# Fitting a minibinder to sigma-24

The target is RNA polymerase subunit sigma-24 from Eubacteriales, or possibly one domain of it.

Target sequence: MHTSVIDFDTCGQLIHASQDRLYRLAYCYVKNEHDALDIVGEATYKALVSLHTLQRADRFDAWMTSLVIHTALDWLRKNRRLVPTEHEVLDIIPAHEPDLTPEEQMDLYYLLDSLPTEERTYLILHYFEGRSFPEMAEILSMPEAKLKSRFYRILHRLRAHLKEESL

Starting binder, 87 residues: SRIKREIEQQRRLLNRFLPESNREAFNRFVDRLLERADDDDDDDDDEDIAFDLIIALLIREIELPPESRREWRREGGGKQEFLRRFA

Backbone model:
Amino acid sequence: MHTSVIDFDTCGQLIHASQDRLYRLAYCYVKNEHDALDIVGEATYKALVSLHTLQRADRFDAWMTSLVIHTALDWLRKNRRLVPTEHEVLDIIPAHEPDLTPEEQMDLYYLLDSLPTEERTYLILHYFEGRSFPEMAEILSMPEAKLKSRFYRILHRLRAHLKEESL
Amino acid sequence: SRIKREIEQQRRLLNRFLPESNREAFNRFVDRLLERADDDDDDDDDEDIAFDLIIALLIREIELPPESRREWRREGGGKQEFLRRFA
């Protein structure tokens, strides 16, 4: 007989305590409040159903983060035909952020949207979540050296693109 | 060092404007960035560290409410001011 390393009440409390972070993480993928909340809800359900698979309590954060990421990626895969094109998304971005130049807003979002979702995940974890490479490797279940190599390749492309635009 | 002072300046400014939930993630990123700045390893020179900060600042500019973003920039925050001081 195997028991979970944390119980359902503790799992629910940890998810609730991280609710804003998990929502922001999901929002990075879908850029839509309703869908981001749905992803967090679905990931929460998956966490409760799969709680017995968590083998160490101190890995809960990485484990839960991975669930949100994979739920978001699955959502994008299932809904890509129904999701507006990146041109349509850019056209409906609210004007509630008028202080950034149009070029600055379009440059960052355009670069992020132009990346494959896997590579976008590396940037989200590093910059939005403030994760170290060992933490990212644990969350994504991949070798750290491979992760670093891919991340720096993406970073070099971003650096070249931003320098070109400043001319 | 100069890069470390500029990183700390941007941290101090942005922490005054970021929501509490966003501060923890940003401060973890900055802590690691400062550790890289102290490392004499050649694979993390000052230009690479500055570029990482620039990306982080761009992202945070989008996350701030418009009023907070204007005040943050007015007080010396953001990519453009960092580039002016660091160069």

The target's site is mostly helical. It offers aromatic rings (Tyr109, Tyr127, Phe128), several leucines and positive charges (Arg24, Lys31, Arg159). All structures and binding outcomes here come from computation, and none has been measured.

## Mutant 1: R70K

Problem: Binder Arg70, on helix 4, has no lasting contact with the target. What does lysine change?

Solution: Binding is expected to stay about the same, so the starting design is kept. Lysine retains the charge and likewise finds no steady partner.

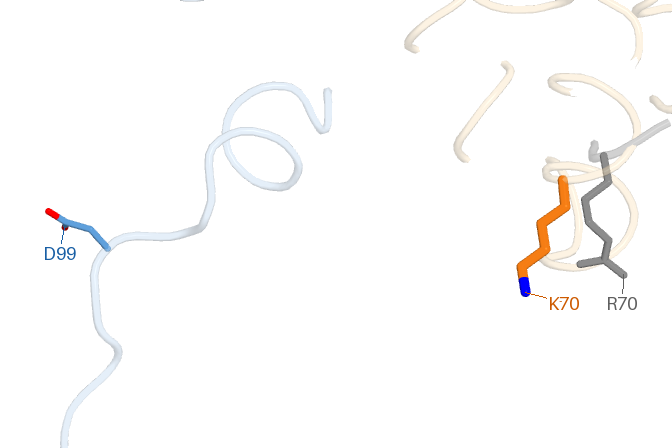
R70K near target Asp99, with the old side chain gray, the new one orange and target residues blue. In every panel, a dashed line is a polar contact in that particular model; the description keeps to bonds found in a majority of the models.

## Mutant 2: K79Y

Problem: Binder Lys79, on helix 5, also lacks a steady target partner. What happens with tyrosine?

Solution: This mutant is expected to be a stronger binder and becomes the best design so far. The binder shifts, Tyr79 rests against target Leu108 and Tyr109, and binder Leu58 reaches that leucine too. The ring probably covers this nonpolar patch better than a charged chain can.

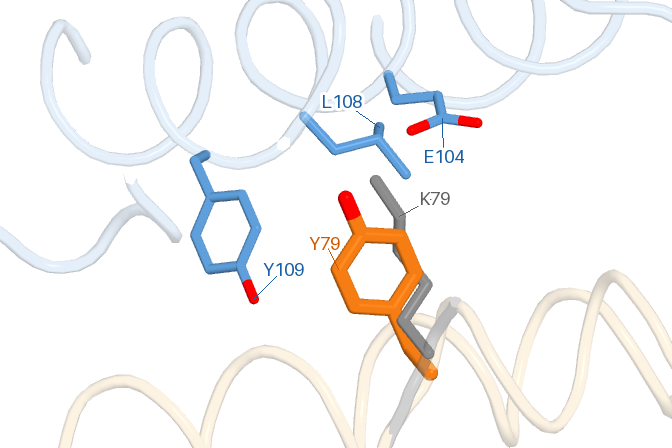
K79Y with target Glu104, Leu108 and Tyr109, the old binder overlaid on the new pose.

## Mutant 3: A56V+I62S

Problem: On binder helix 3, Ala56 touches target Tyr127, and Ile62 touches target Lys31 and Leu112. What if the first grows and the second shrinks?

Solution: A much weaker binder is expected, and the pair is dropped. Val56 still meets target Tyr127, while Ser62 has no steady contact. Crowding by valine or lost isoleucine packing could be responsible.

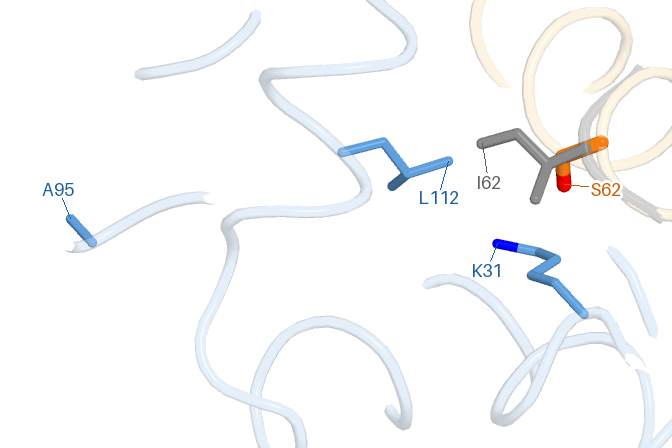
I62S with target Lys31, Ala95 and Leu112.

## Mutant 4: A56M+Y79R

Problem: Binder Ala56 lies against target Tyr127, and binder Tyr79 against target Leu108 and Tyr109. How do methionine and arginine compare?

Solution: The mutant is expected to be a weaker binder and is set aside. In a shifted pose, Met56 keeps its partner but Arg79 has none. Losing the ring plausibly hurts, as mutant 2 suggests, though methionine may contribute.

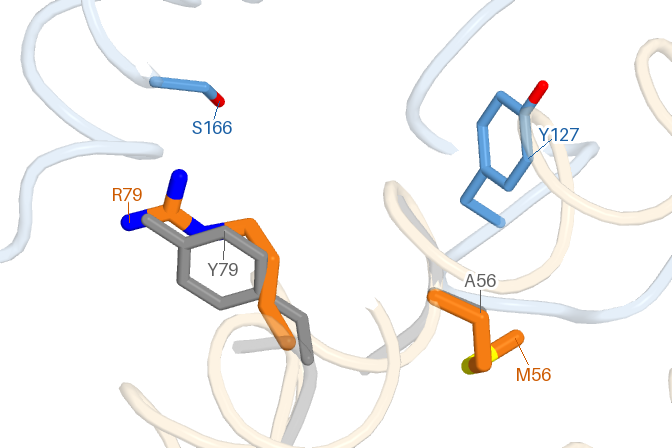
A56M+Y79R with target Tyr127 and Ser166, the old binder overlaid on the new pose.

## Mutant 5: D52E+I59V

Problem: On binder helix 3, Asp52 hydrogen-bonds to target Tyr127, and Ile59 contacts target Tyr127 and Phe128. Do two conservative replacements matter?

Solution: Together they are expected to give a weaker binder, so neither stays. Glu52 touches target Tyr127 without the hydrogen bond, while Val59 leaves that ring and contacts target Leu123 and Phe128. Side-chain length seems to matter here.

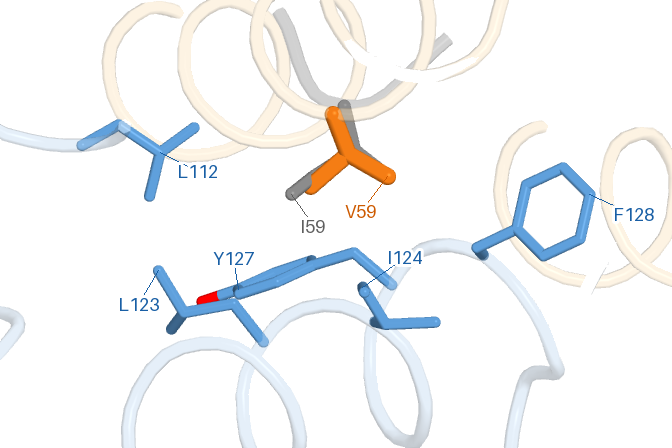
I59V with target Leu123, Tyr127, Phe128 and their neighbors.

## Mutant 6: F51D+Q80R

Problem: Binder Phe51, on helix 3, sits among target Leu155, Leu158, Arg159 and Leu162. Binder Gln80, on helix 5, grazes target Leu100 and Glu104. What if both become charged?

Solution: Expected binding is little changed, and the pair is not adopted. The binder moves, with Asp51 and Arg80 forming salt bridges to target Arg159 and Glu165, respectively. Binder Asp42 and Asp44 also reach target Lys148 and Tyr152. These gains may offset the lost leucine packing.

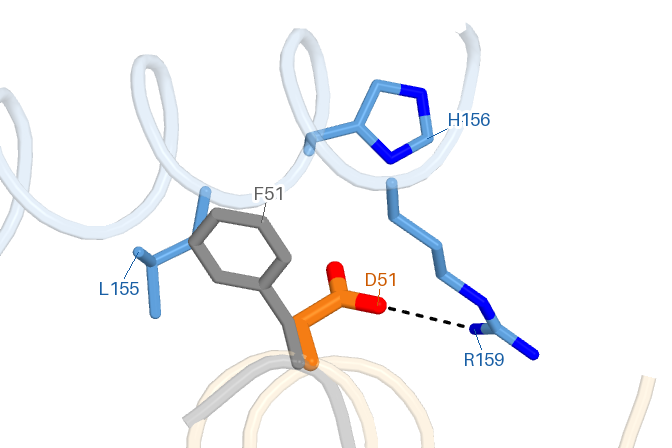
F51D with target Leu155, His156 and Arg159, the old binder overlaid on the new pose.

## Mutant 7: F29W+E47D+I62D+Q80F

Problem: Binder Phe29, on helix 2, contacts target Tyr127, and Ile62 contacts target Lys31 and Leu112. Binder Glu47 only brushes target Arg159, as Gln80 does target Leu100 and Glu104. What follows from replacing all four?

Solution: The result is expected to be a much weaker binder and is discarded. It cannot be placed reliably on the target, so contacts offer no explanation.

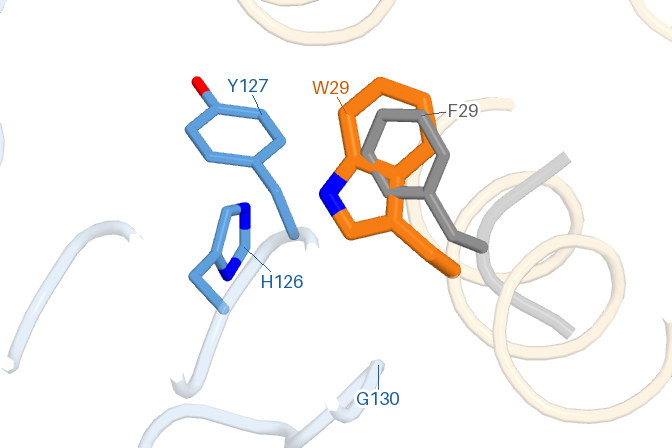
F29W with target His126, Tyr127 and Gly130.

## Mutant 8: S21A+A25G+R60H+I62S

Problem: On binder helix 2, Ser21 grazes target Asp20 and Arg21, and Ala25 touches target Glu129. On helix 3, Arg60 hydrogen-bonds to the target's Phe128 backbone, and Ile62 meets target Lys31 and Leu112. What do four smaller residues do?

Solution: A much stronger binder is expected, and all four are carried forward. Ala21 rests on target Asp20, and Gly25 makes only faint contact. His60 hydrogen-bonds to the target's Tyr127 backbone and lies against Phe128, while Ser62 meets target Tyr109.

Smaller side chains may let the helices settle better, but none can be credited alone. I62S also appeared in mutant 3, so its companions evidently matter.

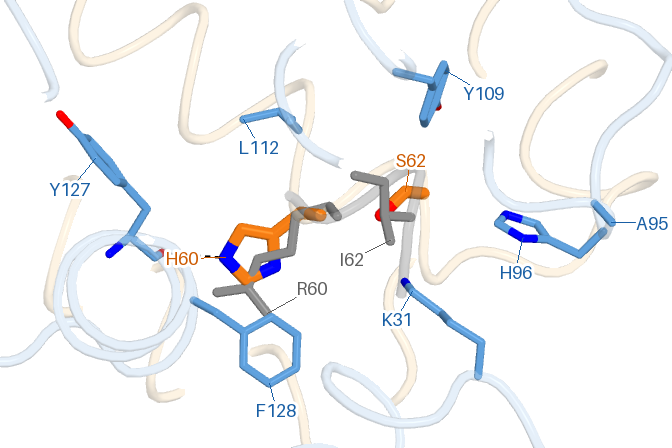
R60H+I62S with target residues including Lys31, Tyr109, Leu112, Tyr127 and Phe128.

## Mutant 9: N22D+Q80R

Problem: Binder Asn22, on helix 2, touches target Arg24 and Phe128, and binder Gln80 now hydrogen-bonds to target Glu104. How do charges fare here?

Solution: This mutant is expected to be a stronger binder, making it the best design so far. Asp22 keeps both contacts and adds a salt bridge to target Arg24, while Arg80 lies on target Met106. The new charge pair is a plausible cause, though it is not tested alone.

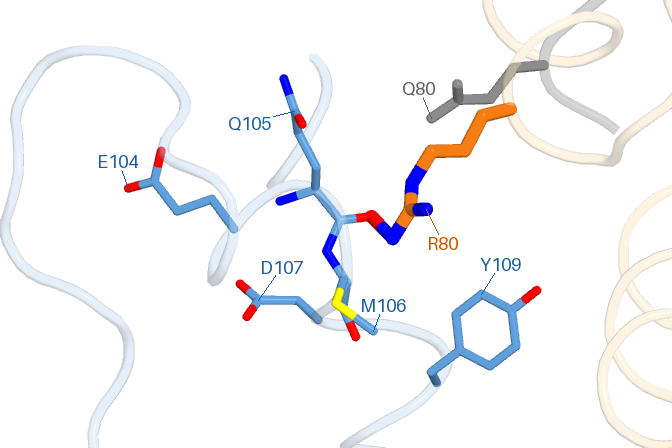
Q80R with target Glu104, Met106 and their neighbors.

## Mutant 10: A21S

Problem: Binder Ala21 touches target Asp20. What does restoring serine do?

Solution: A comparable binder is expected, and alanine stays. Serine makes the same contact, suggesting that S21A contributed little to mutant 8.

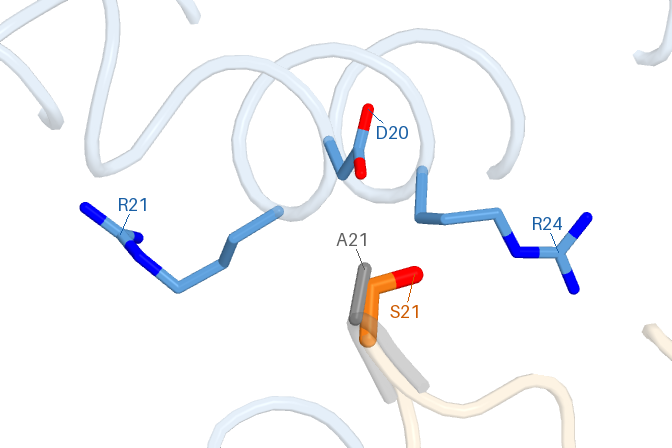
A21S with target Asp20, Arg21 and Arg24.

## Mutant 11: D22E+H60R+S62I+R80F

Problem: Binder Asp22 pairs with target Arg24, His60 bonds to the target's Tyr127 backbone, Ser62 touches target Tyr109, and Arg80 touches target Met106. How does this combination compare?

Solution: It is expected to be a much weaker binder and is dropped. Glu22 and Ile62 keep their partners, Arg60 bonds to the target's Phe128 backbone, and Phe80 moves to target Leu100. Binder Glu61 and Arg73 both lose hydrogen bonds to target Tyr109, which may contribute.

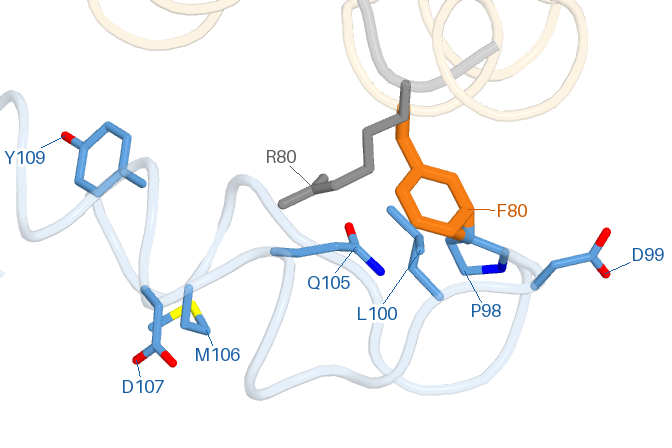
R80F with target residues including Leu100, Met106 and Tyr109.

## Mutant 12: F29M

Problem: Binder Phe29 leans on target Tyr127. What if a flexible chain replaces its ring?

Solution: Neither a stronger nor a weaker binder is expected, so phenylalanine remains. Met29 contacts target His126 and Tyr127, suggesting that nonpolar packing suffices without a ring.

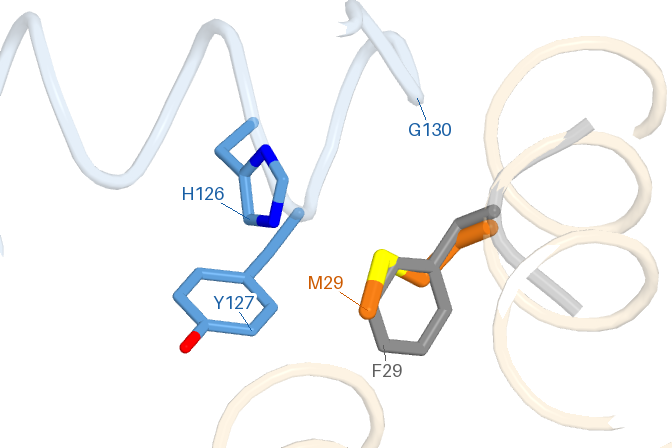
F29M with target His126, Tyr127 and Gly130.

## Mutant 13: G25H+D48Q+S62N+R80Y

Problem: Binder Gly25 skims target Phe128 through Gly130, and Asp48, on binder helix 3, forms a salt bridge with target Arg159. Binder Ser62 and Arg80 touch target Tyr109 and Met106, respectively. What do these replacements bring?

Solution: They are expected to make a much weaker binder, and none is kept. His25 meets target Arg21 and Glu129, Gln48 and Asn62 hydrogen-bond to the same partners as before, and Tyr80 moves to target Leu100. Binder Arg28 loses its hydrogen bond to the target's Glu129 backbone. Bulk at position 25, the lost salt bridge or the ring at 80 could each contribute.

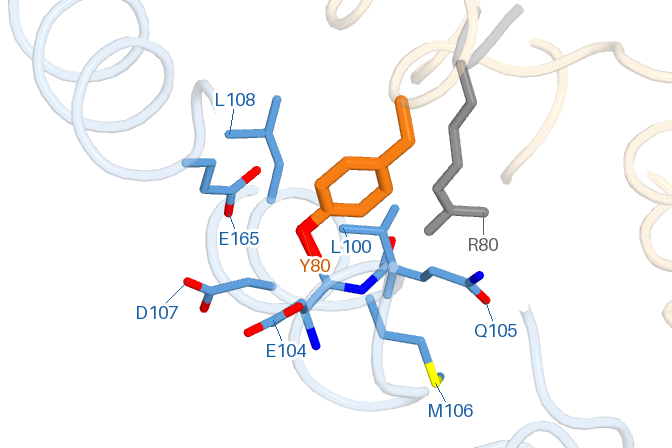
R80Y with target residues including Leu100, Glu104 and Met106.

## Mutant 14: A21D+R32P+I55K+R73G

Problem: Binder Ala21 touches target Asp20, and Ile55 touches target Tyr127. Binder Arg32 hydrogen-bonds to the target backbone at Gly130 and Arg131, and binder Arg73 to target Tyr109. What happens when these helical positions change?

Solution: A much weaker binder is expected, and the mutant is discarded. No dependable arrangement emerges, leaving only general chemistry: proline and glycine can destabilize helices, lysine puts charge into a nonpolar contact, and aspartate may repel target Asp20.

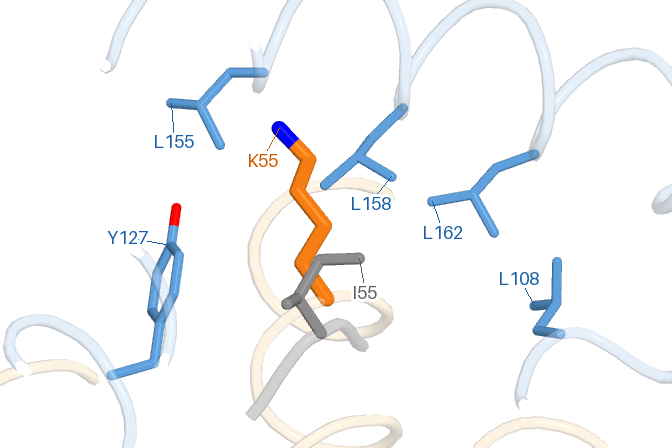
I55K with target Tyr127, Leu108, Leu155, Leu158 and Leu162.

## Mutant 15: E63L

Problem: Binder Glu63, on helix 3, forms a salt bridge with target Lys31 and touches target Cys28 and Phe128. Its backbone hydrogen-bonds to target Arg24. What does leucine do?

Solution: Expected binding is about equal, so glutamate stays. Leu63 trades target Lys31 for Tyr27 and keeps the other partners. Binder Glu61 and Arg73 lose their bonds to target Tyr109, but binder Tyr79 and Arg80 engage target Asp107, perhaps compensating.

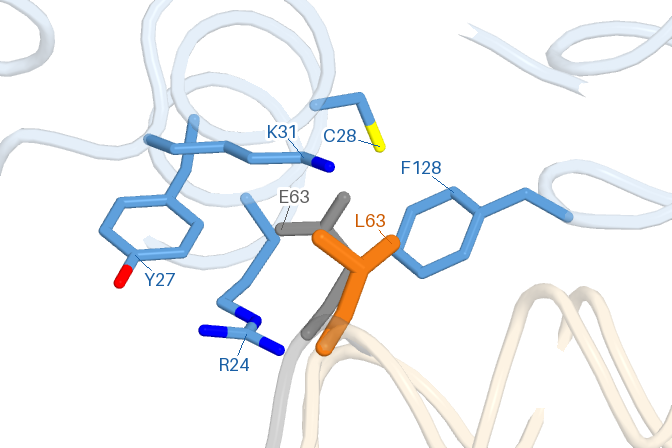
E63L with target Arg24, Tyr27, Cys28, Lys31 and Phe128.

## What the target wants

The best design overall is mutant 9, carrying S21A+N22D+A25G+R60H+I62S+K79Y+Q80R. It is expected to be a much stronger binder than the start, and its interface is predicted with confidence.

Final sequence: SRIKREIEQQRRLLNRFLPEADREGFNRFVDRLLERADDDDDDDDDEDIAFDLIIALLIHESELPPESRREWRREGGGYREFLRRFA

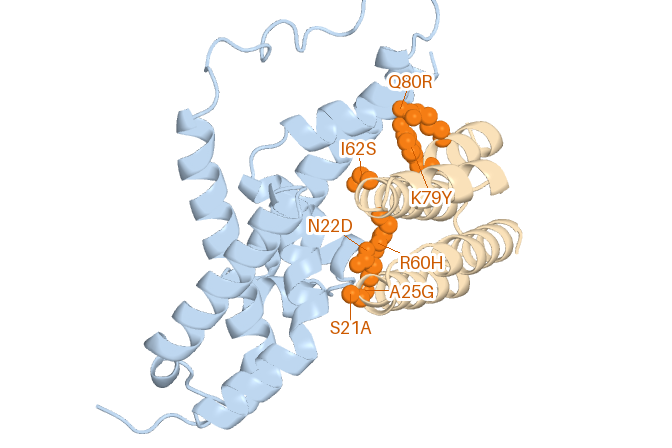
The final complex, with the target pale blue, the binder pale orange and side chains that differ from the start as orange spheres.

The predictions favor a binder whose helix 3 fits closely around target Tyr127 and Phe128, using aspartate at 52, alanine at 56 and isoleucines at 55 and 59. The clearest single gain is binder Tyr79 against target Leu108 and Tyr109. Binder Gly25, His60 and Ser62 are favored as a group, as are Asp22 and Arg80, and acidic side chains face target Arg24 and Arg159.

Binder positions 21, 29, 63 and 70 tolerate the single replacements tried, and Phe51's leucine packing appears exchangeable for polar contacts elsewhere. Judging only from combined replacements, the predictions disfavor bulk at 25 or 56, rings at 80, charge at 55 and proline within helix 2.